Researcher: The target is an AraC family transcriptional regulator from Stenotrophomonas, possibly just one domain: MQTLHHLQPLAARLHRDPVVSAVLTALWCSTQADACLPGFLEHGAQVLLHRLRQLAGQPREARGTTSALSARRLRQLEAYIDAQHGRALTVPQLAAAVQMETATFSRALRAATGLPPYAFLTQRRMHWARTELAQGRRVTDVALASGYASPSKFSAAFRRVLGCSPSAWIAQSRTR
The starting design is a 77-residue minibinder: DDFFEEILKEIEEKKKSDDKKFSKKDFLRFLFKAFDEARKGRKAIQKIDDPDEREEAEEELQSDFLSVFLKILLAFS

This is the structural model for those sequences.
Amino acid sequence: MQTLHHLQPLAARLHRDPVVSAVLTALWCSTQADACLPGFLEHGAQVLLHRLRQLAGQPREARGTTSALSARRLRQLEAYIDAQHGRALTVPQLAAAVQMETATFSRALRAATGLPPYAFLTQRRMHWARTELAQGRRVTDVALASGYASPSKFSAAFRRVLGCSPSAWIAQSRTR
Amino acid sequence: DDFFEEILKEIEEKKKSDDKKFSKKDFLRFLFKAFDEARKGRKAIQKIDDPDEREEAEEELQSDFLSVFLKILLAFS
């Protein structure tokens, strides 16, 4: 028996959707102008609404066709992430590193680890960041090297993964 | 941050008070508010003299902007 109420993948599809990503980037760029063209924002919003309906109306099921990511590919993924310090990695880039289509990769990684790709990437990088902070590197430098554009976002991710703020971790590391 | 705090609070209040989906009008209203707050934030950031501090603040605002837009899209769905 299949349920059609299982629309939880819509959030994952929005994160990966190239149309949504492109429109959001364009809207961000347009916030810098002295005069925002009102039609641009409205048309961008309508494209987002249309895309939302397309994604919601597409019954894309993963009918058990996705195998869990192999231990070998999981190690390849980890090595790739570790080698890419200072880069803002995207899910398509992670998938490409293990020679997989993005959607297939996302399902296979979740099957293998229980985590969606961004959560997996975040977890991997926060453990590395912890080591770097203990060695005395500045929070802002480690945040950038972890692929975060802002120390605020880095700190939130660090706390969520490691249970304490970067500041608390640093203070704990310096205590004799 | 503070730039988007009111919008996020309003979204959560509307979700709690009603089982109905956001209307298309609500969706556009929230998007326009988020866009306006981003513009205000970028103008404030342009007043920062230190180029490195200015760039950091702008990257943070951009990340928050994208996050807020995605939350609005998800609330509409």
How does it sit?

Modeller: Its second and third helices lie against the target. Binder Phe35, Phe65 and Phe69 cover a largely hydrophobic patch around target Leu27, while Glu58, Leu61, Gln62 and Arg42 surround target Trp28. Arg42 also hydrogen-bonds to target Thr31 and the Trp28 backbone. All structures and outcomes here are computed predictions, not laboratory measurements. Each variant is compared with its parent, the best binder so far.

Researcher: Should Glu58→Gly/Glu60→Asp/Ser63→Thr/Phe65→Ile be avoided?

Modeller: Yes, predicted binding drops sharply. Glu58 and Phe65 both meet target Trp28 in the parent, whereas positions 60 and 63 make no lasting contact. The variant cannot be placed reliably. Stripping cover from the tryptophan could explain that, as could glycine loosening the helix.

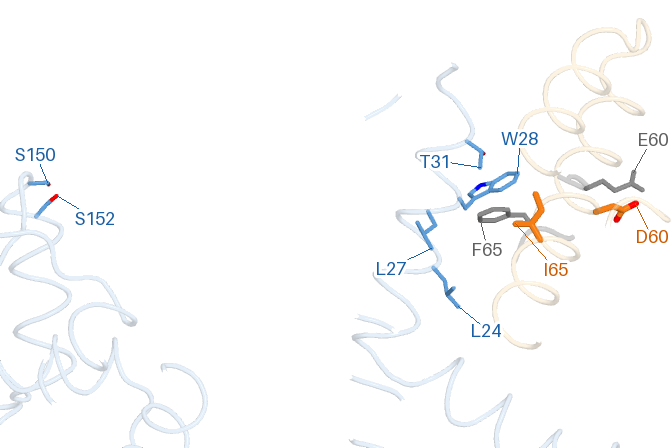
Phe65→Ile and Glu60→Asp with target Leu27 and Trp28; old side chains are gray, new ones orange and target residues blue. Dashes in these pictures mark polar contacts in a single prediction; the discussion ignores those that don't recur across predictions.

Researcher: Could Gln62→Arg/Phe69→Leu weaken the interaction?

Modeller: Unlikely; it is predicted to strengthen it, and becomes the parent. Arg62 loses glutamine's hydrogen bond to target Trp28 but still lies against it. Leu69 keeps target Leu24 and releases Leu27, while binder Phe27 gains target Ala45. A smaller residue at 69 may let the helices settle better, though neither substitution is isolated.

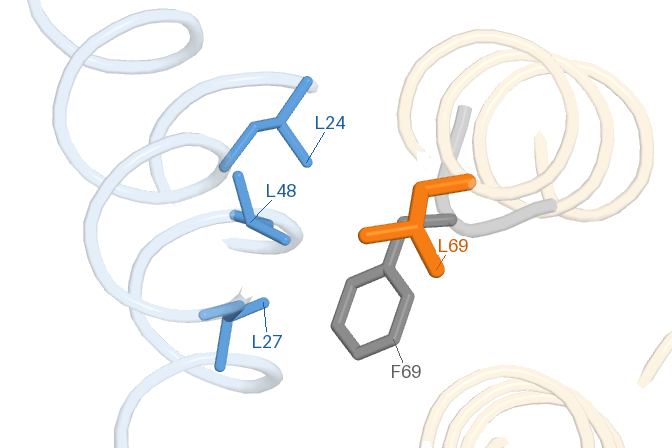
Phe69→Leu with target Leu24, Leu27 and Leu48.

Researcher: Does Lys24→Thr/Ala38→Thr/Arg62→Tyr/Leu70→Gln improve on that parent?

Modeller: No, modelled binding declines steeply. The original residues touch target Leu49, Thr31, Trp28 and Leu24 respectively, and the variant has no dependable placement. Polar glutamine may suit the leucine surface poorly, but any of the four could be responsible.

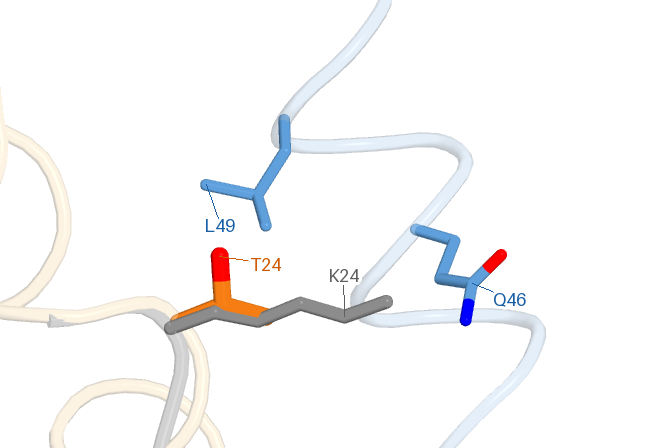
Lys24→Thr with target Gln46 and Leu49, overlaid on the parent's pose.

Researcher: Would swapping to Ala38→Tyr/Leu73→Asn/Leu74→Phe/Ser77→Gly improve our hit?

Modeller: No, it is a major predicted setback. In the parent, Leu73 meets target Leu48, Leu74 meets Ala11 and Leu14, and Ser77 meets Leu52. The variant's position is uncertain. Asparagine removes a hydrophobic partner, and tyrosine may crowd target Thr31, where alanine fits.

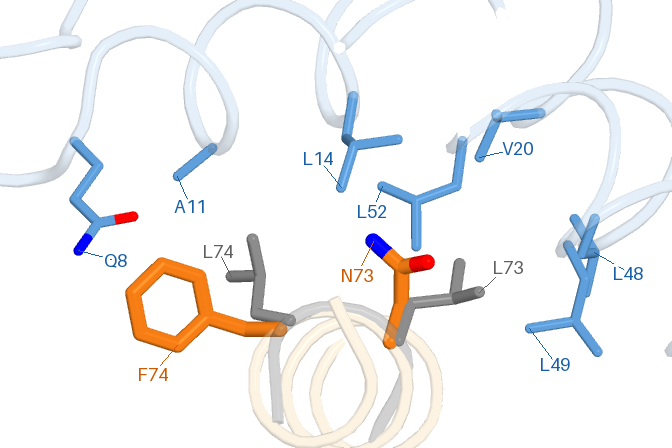
Leu73→Asn and Leu74→Phe with target Ala11, Leu14 and Leu48, overlaid on the parent's pose.

Researcher: Is Lys24→Arg/Leu31→Ile/Arg42→Leu/Phe76→His expected to increase affinity?

Modeller: No, a large decrease is expected. Leu42 still touches target Trp28 and Thr31 but cannot make arginine's hydrogen bonds to them, a plausible cost. Ile31 only grazes target Ala45, and Arg24 leaves Leu49. His76 rests on that leucine and binder Arg39 and Glu58 gain hydrogen bonds, apparently without compensating.

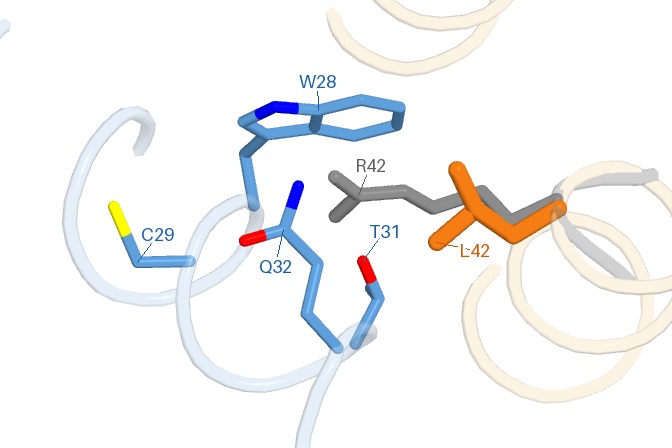
Arg42→Leu with target Trp28, Thr31 and Gln32.

Researcher: Assume Phe35→Ile/Asp64→Thr is introduced. Is binding predicted to drop?

Modeller: Yes, it is predicted to drop. Phe35 spans target Ser30, Thr31 and Leu41, while the shorter isoleucine reaches only Leu41. Position 64 stays off the target, so losing the broad ring is the likelier cause.

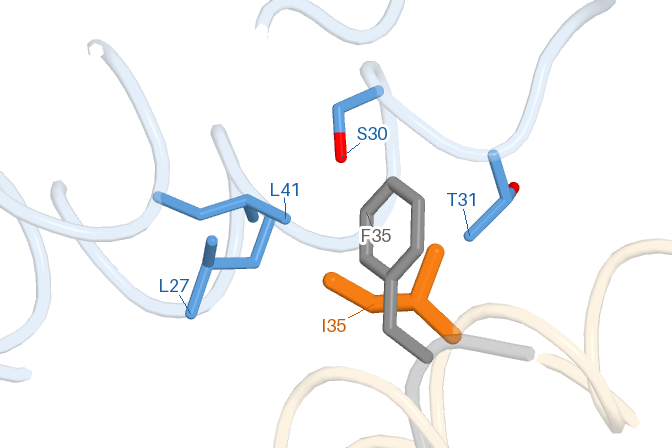
Phe35→Ile with target Ser30, Thr31 and Leu41.

Researcher: Should Leu69→Trp be avoided?

Modeller: Yes, computed binding falls. Tryptophan adds target Leu27 and Leu48 to the Leu24 contact, but the binder shifts and its Glu58 leaves target Trp28. The ring seems too bulky here: touching more locally can disturb the wider fit.

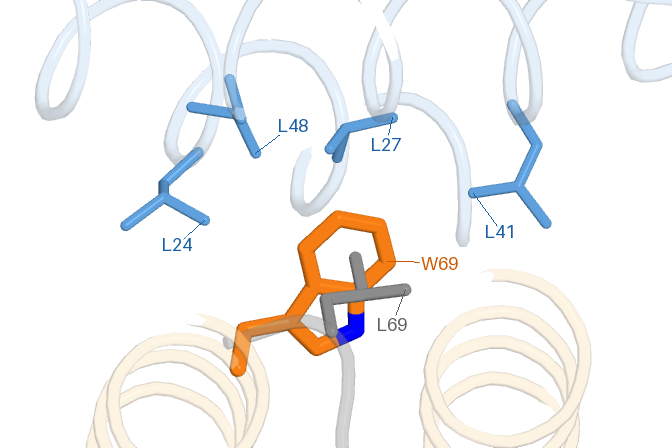
Leu69→Trp with target Leu24, Leu27 and Leu48.

Researcher: Could Phe27→Trp/Phe76→Met weaken the interaction?

Modeller: Yes, the prediction is weaker binding. Trp27 keeps target Ala45 but loses Leu49, and Met76 gives up phenylalanine's faint hold on Leu49 and Leu52. Binder Phe32 gains target Pro38, while Leu74 loses Ala11. Uncovering target Leu49 may be the main cost.

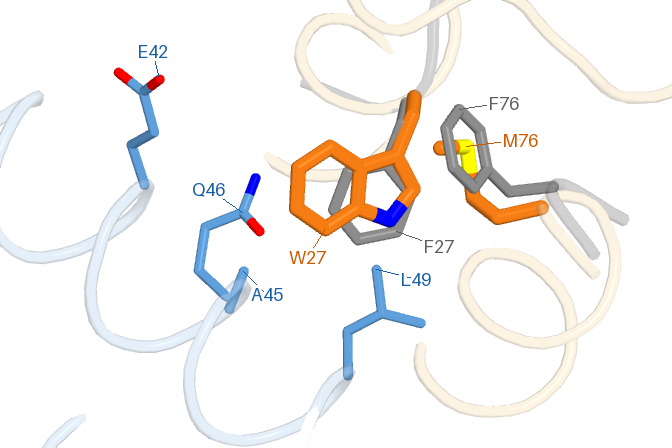
Phe27→Trp and Phe76→Met with target Ala45 and Leu49, the parent overlaid on the variant's pose.

Researcher: Does Arg39→Thr/Leu74→Ile bind better than the parent?

Modeller: No, predicted binding is on a par, so the parent stays. Thr39 only brushes target Thr31, and Ile74 keeps Ala11 but loses Leu14. Binder Phe76 settles onto target Leu52, perhaps offsetting those losses.

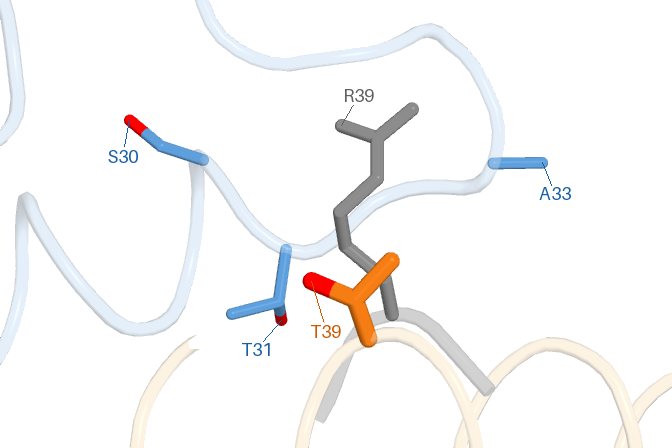
Arg39→Thr with target Ser30, Thr31 and Ala33.

Researcher: Would Asp64→Ser/Leu74→Lys improve our hit?

Modeller: No, it is a lateral change in the predictions. Position 64 remains out of contact. Lys74 also keeps target Ala11 and loses Leu14, while binder Leu70, Leu73 and Phe76 pick up target His15, Leu24 and Leu52. Lysine's hydrocarbon stem may partly stand in for leucine.

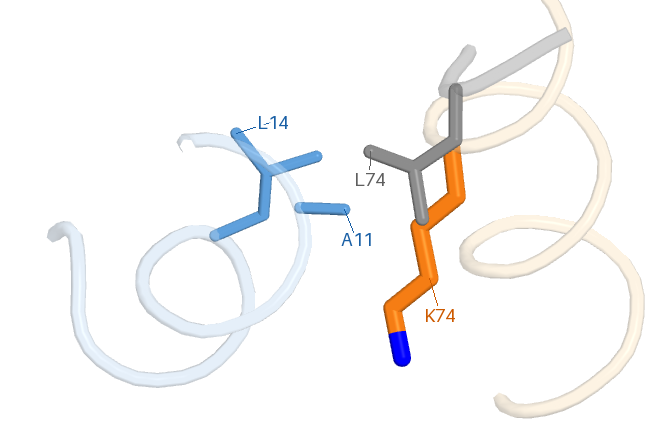
Leu74→Lys with target Ala11 and Leu14.

Researcher: Is Leu66→Lys expected to increase affinity?

Modeller: Yes, an increase is expected, and this becomes the parent. Lysine preserves the contact with target Leu24 and adds a hydrogen bond to Thr25. Binder Arg39 also bonds to the target Thr31 backbone, and Leu73 gains Leu49. A nonpolar stem with a polar tip seems well suited to this boundary between leucine and threonine.

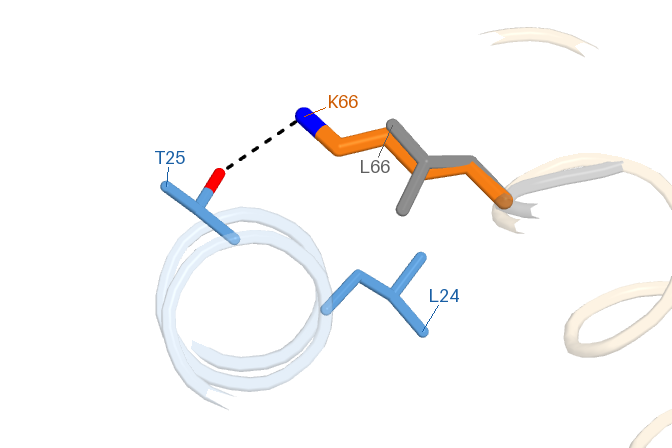
Leu66→Lys with target Leu24 and Thr25, the parent overlaid on the variant's pose.

Researcher: With Phe32→Asp/Asp52→Glu/Glu53→Ala/Glu58→Asp, is binding predicted to drop?

Modeller: Yes, a drop is predicted. The short aspartates at 32 and 58 scarcely reach target Leu41 and Trp28, which their predecessors lie against. Positions 52 and 53 have little contact to lose. The binder moves, and Arg39 loses its backbone hydrogen bond. Asp32 may also be repelled by nearby target Glu42.

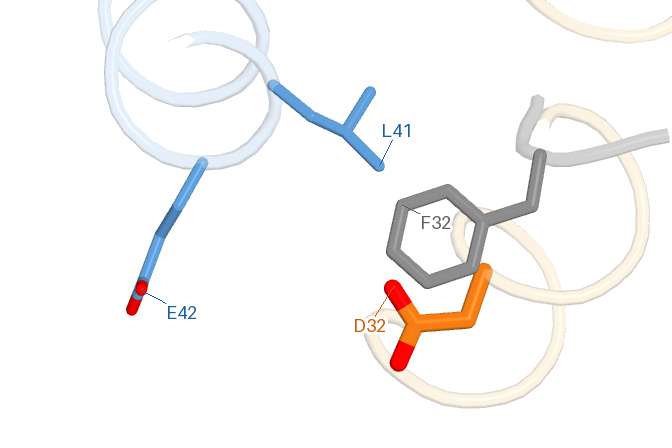
Phe32→Asp with target Leu41 and Glu42.

Researcher: Should Leu31→Met/Phe32→Arg be avoided?

Modeller: No, it boosts predicted binding and is the new parent. Arg32 keeps the contact with target Leu41 and forms a salt bridge with Glu42. Met31 retains target Ala45 but releases Leu41. Charge pairing is an appealing explanation, consistent with the aspartate variant, although methionine may contribute.

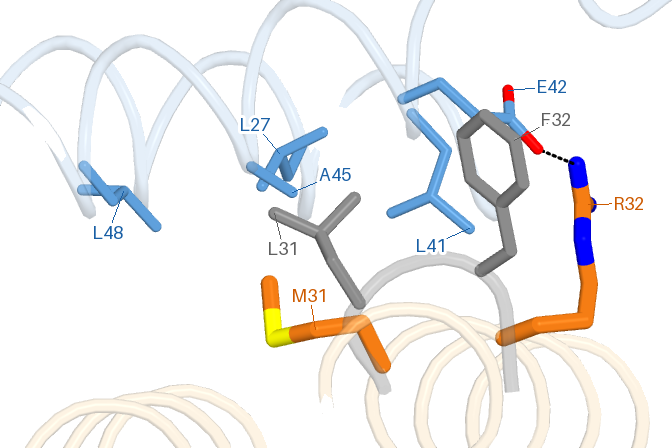
Leu31→Met and Phe32→Arg with target Leu41, Glu42 and Ala45.

Researcher: Could Ser67→Asn weaken the interaction?

Modeller: Unlikely; modelled binding stays similar, and the parent is kept. Neither small polar side chain, in the third helix, finds a lasting partner on the target.

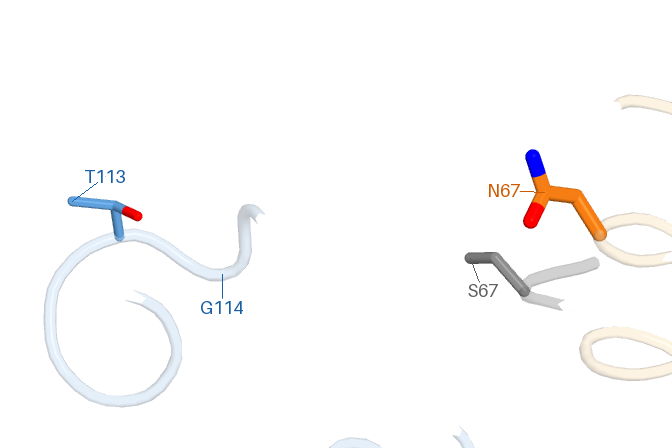
Ser67→Asn with target Thr113 and Gly114.

Researcher: Does Lys24→Phe/Leu61→His improve on the parent?

Modeller: No, computed binding is comparable. Phe24 adds target Gln46 to the Leu49 contact, and His61 lies against Trp28 as leucine does. Binder Arg42 loses some contact with target Thr31. Both positions appear to tolerate a ring.

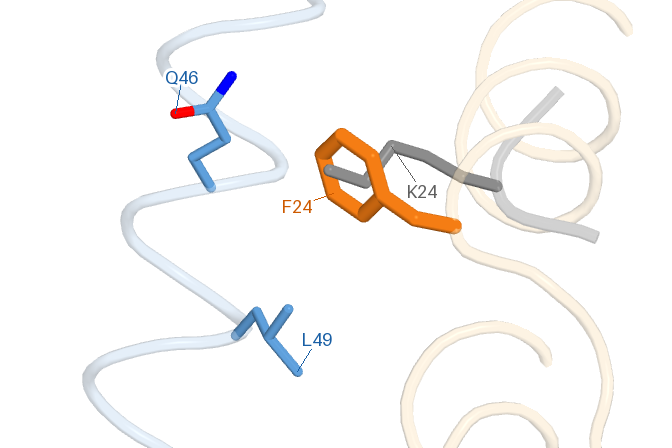
Lys24→Phe with target Gln46 and Leu49.

Researcher: Would swapping to Lys40→Arg improve our hit?

Modeller: No, the prediction is essentially unchanged. This second-helix position keeps its positive charge, and neither residue engages the target.

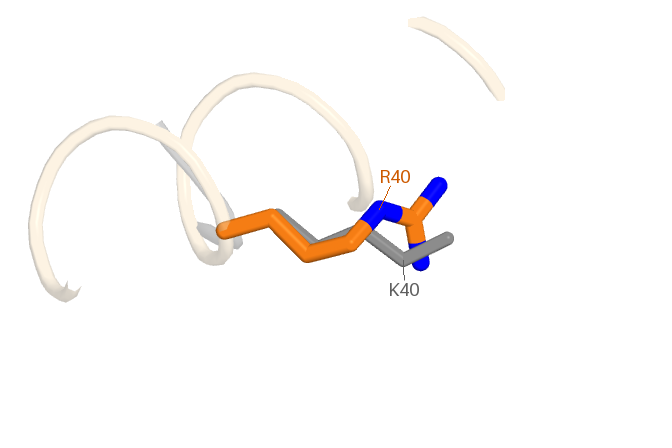
Lys40→Arg, with no target residue close enough to show.

Researcher: Is Asp2→Ser/Lys24→Arg expected to increase affinity?

Modeller: No, little change is expected. Position 2, in the first helix, makes no stable contact. Arg24 leaves target Leu49 and approaches the like-charged Arg53, without an evident penalty. This suggests Arg24 alone does not explain the earlier steep loss in the variant containing Arg42→Leu.

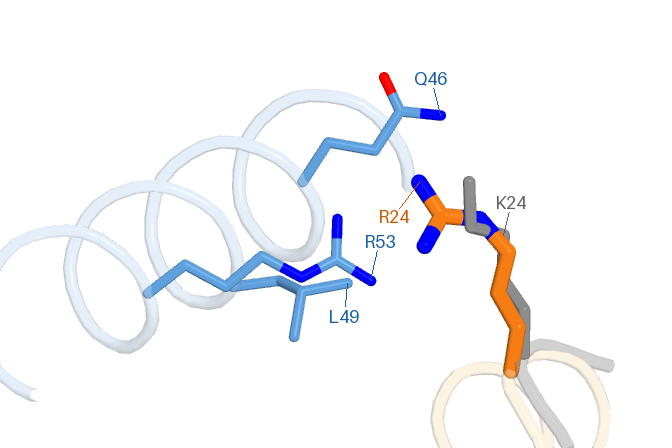
Lys24→Arg with target Gln46, Leu49 and Arg53.

Researcher: Assume Lys24→Glu/Glu60→Arg/Ser67→Asn/Lys71→Leu is introduced. Is binding predicted to drop?

Modeller: No, it is predicted to rise, so these are kept. Glu24 trades target Leu49 for a hydrogen bond to Gln46. Leu71 nestles against target Leu7 and Gln8, which lysine does not engage, and Asn67 hydrogen-bonds to Gln8. Arg60 remains uninvolved. The binder shifts: its Phe4 and Glu5 reach target Met1 and Thr3, while Leu73 and Ser77 leave target Leu14 and Leu52. Since Ser67→Asn is neutral alone, its bond probably depends on the accompanying substitutions.

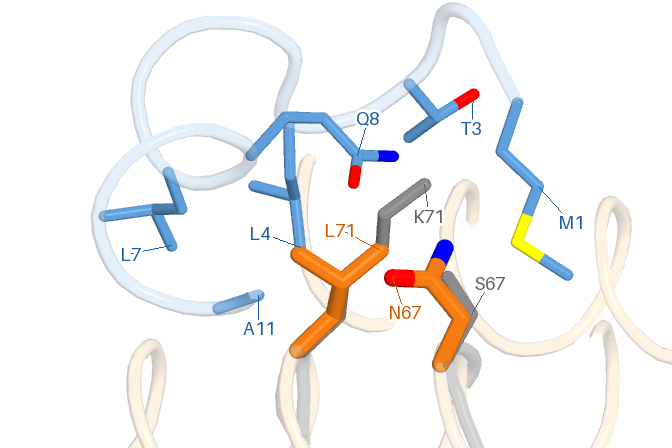
Lys71→Leu and Ser67→Asn with target Leu7 and Gln8, the parent overlaid on the variant's pose.

Researcher: Which design is best overall?

Modeller: That last variant, predicted to bind far better than the start, with a confidently modelled interface. It carries Lys24→Glu/Leu31→Met/Phe32→Arg/Glu60→Arg/Gln62→Arg/Leu66→Lys/Ser67→Asn/Phe69→Leu/Lys71→Leu.
Its sequence is: DDFFEEILKEIEEKKKSDDKKFSEKDFLRFMRKAFDEARKGRKAIQKIDDPDEREEAEERLRSDFKNVLLLILLAFS

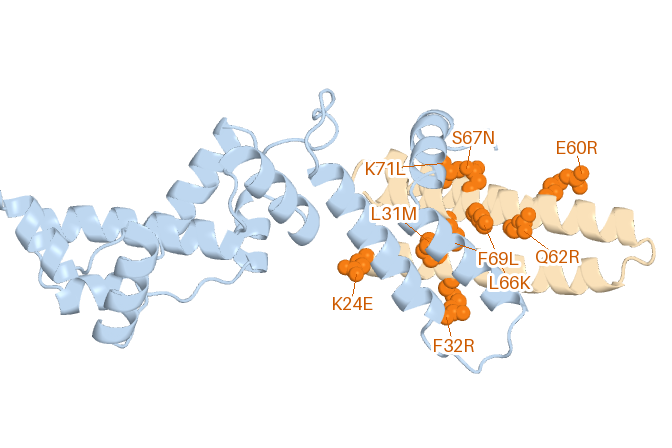
The final complex, target pale blue and binder pale orange, with side chains differing from the start as orange spheres.

Researcher: What does this target want from a binder?

Modeller: The predictions favor a hydrophobic centre with polar partners around it. Binder Phe35 and Phe65 cover the region around target Thr31, with Phe65 joining Glu58, Leu61 and Arg62 around Trp28. Leucines at 69, 70 and 73 meet the target's leucine-rich surface, and Phe27 and Phe76 cover target Ala45 and Leu49.

At the edges, they favor long side chains that both lie against the target and bond to it: Lys66 to target Thr25, the best-isolated gain, Arg32 to Glu42, and Arg42 to Thr31 and the Trp28 backbone. Glu24, Asn67 and Leu71 are favored as part of a set that extends the interface toward the target's N-terminus. Position 74 tolerates isoleucine or lysine.

The predictions argue against tryptophan at 69. Less certainly, because the substitutions come in groups, they disfavor tryptophan at 27, aspartate at 32, smaller residues at 35, 58 or 65, polar residues at 70 or 73, and losing the hydrogen bonds of Arg42.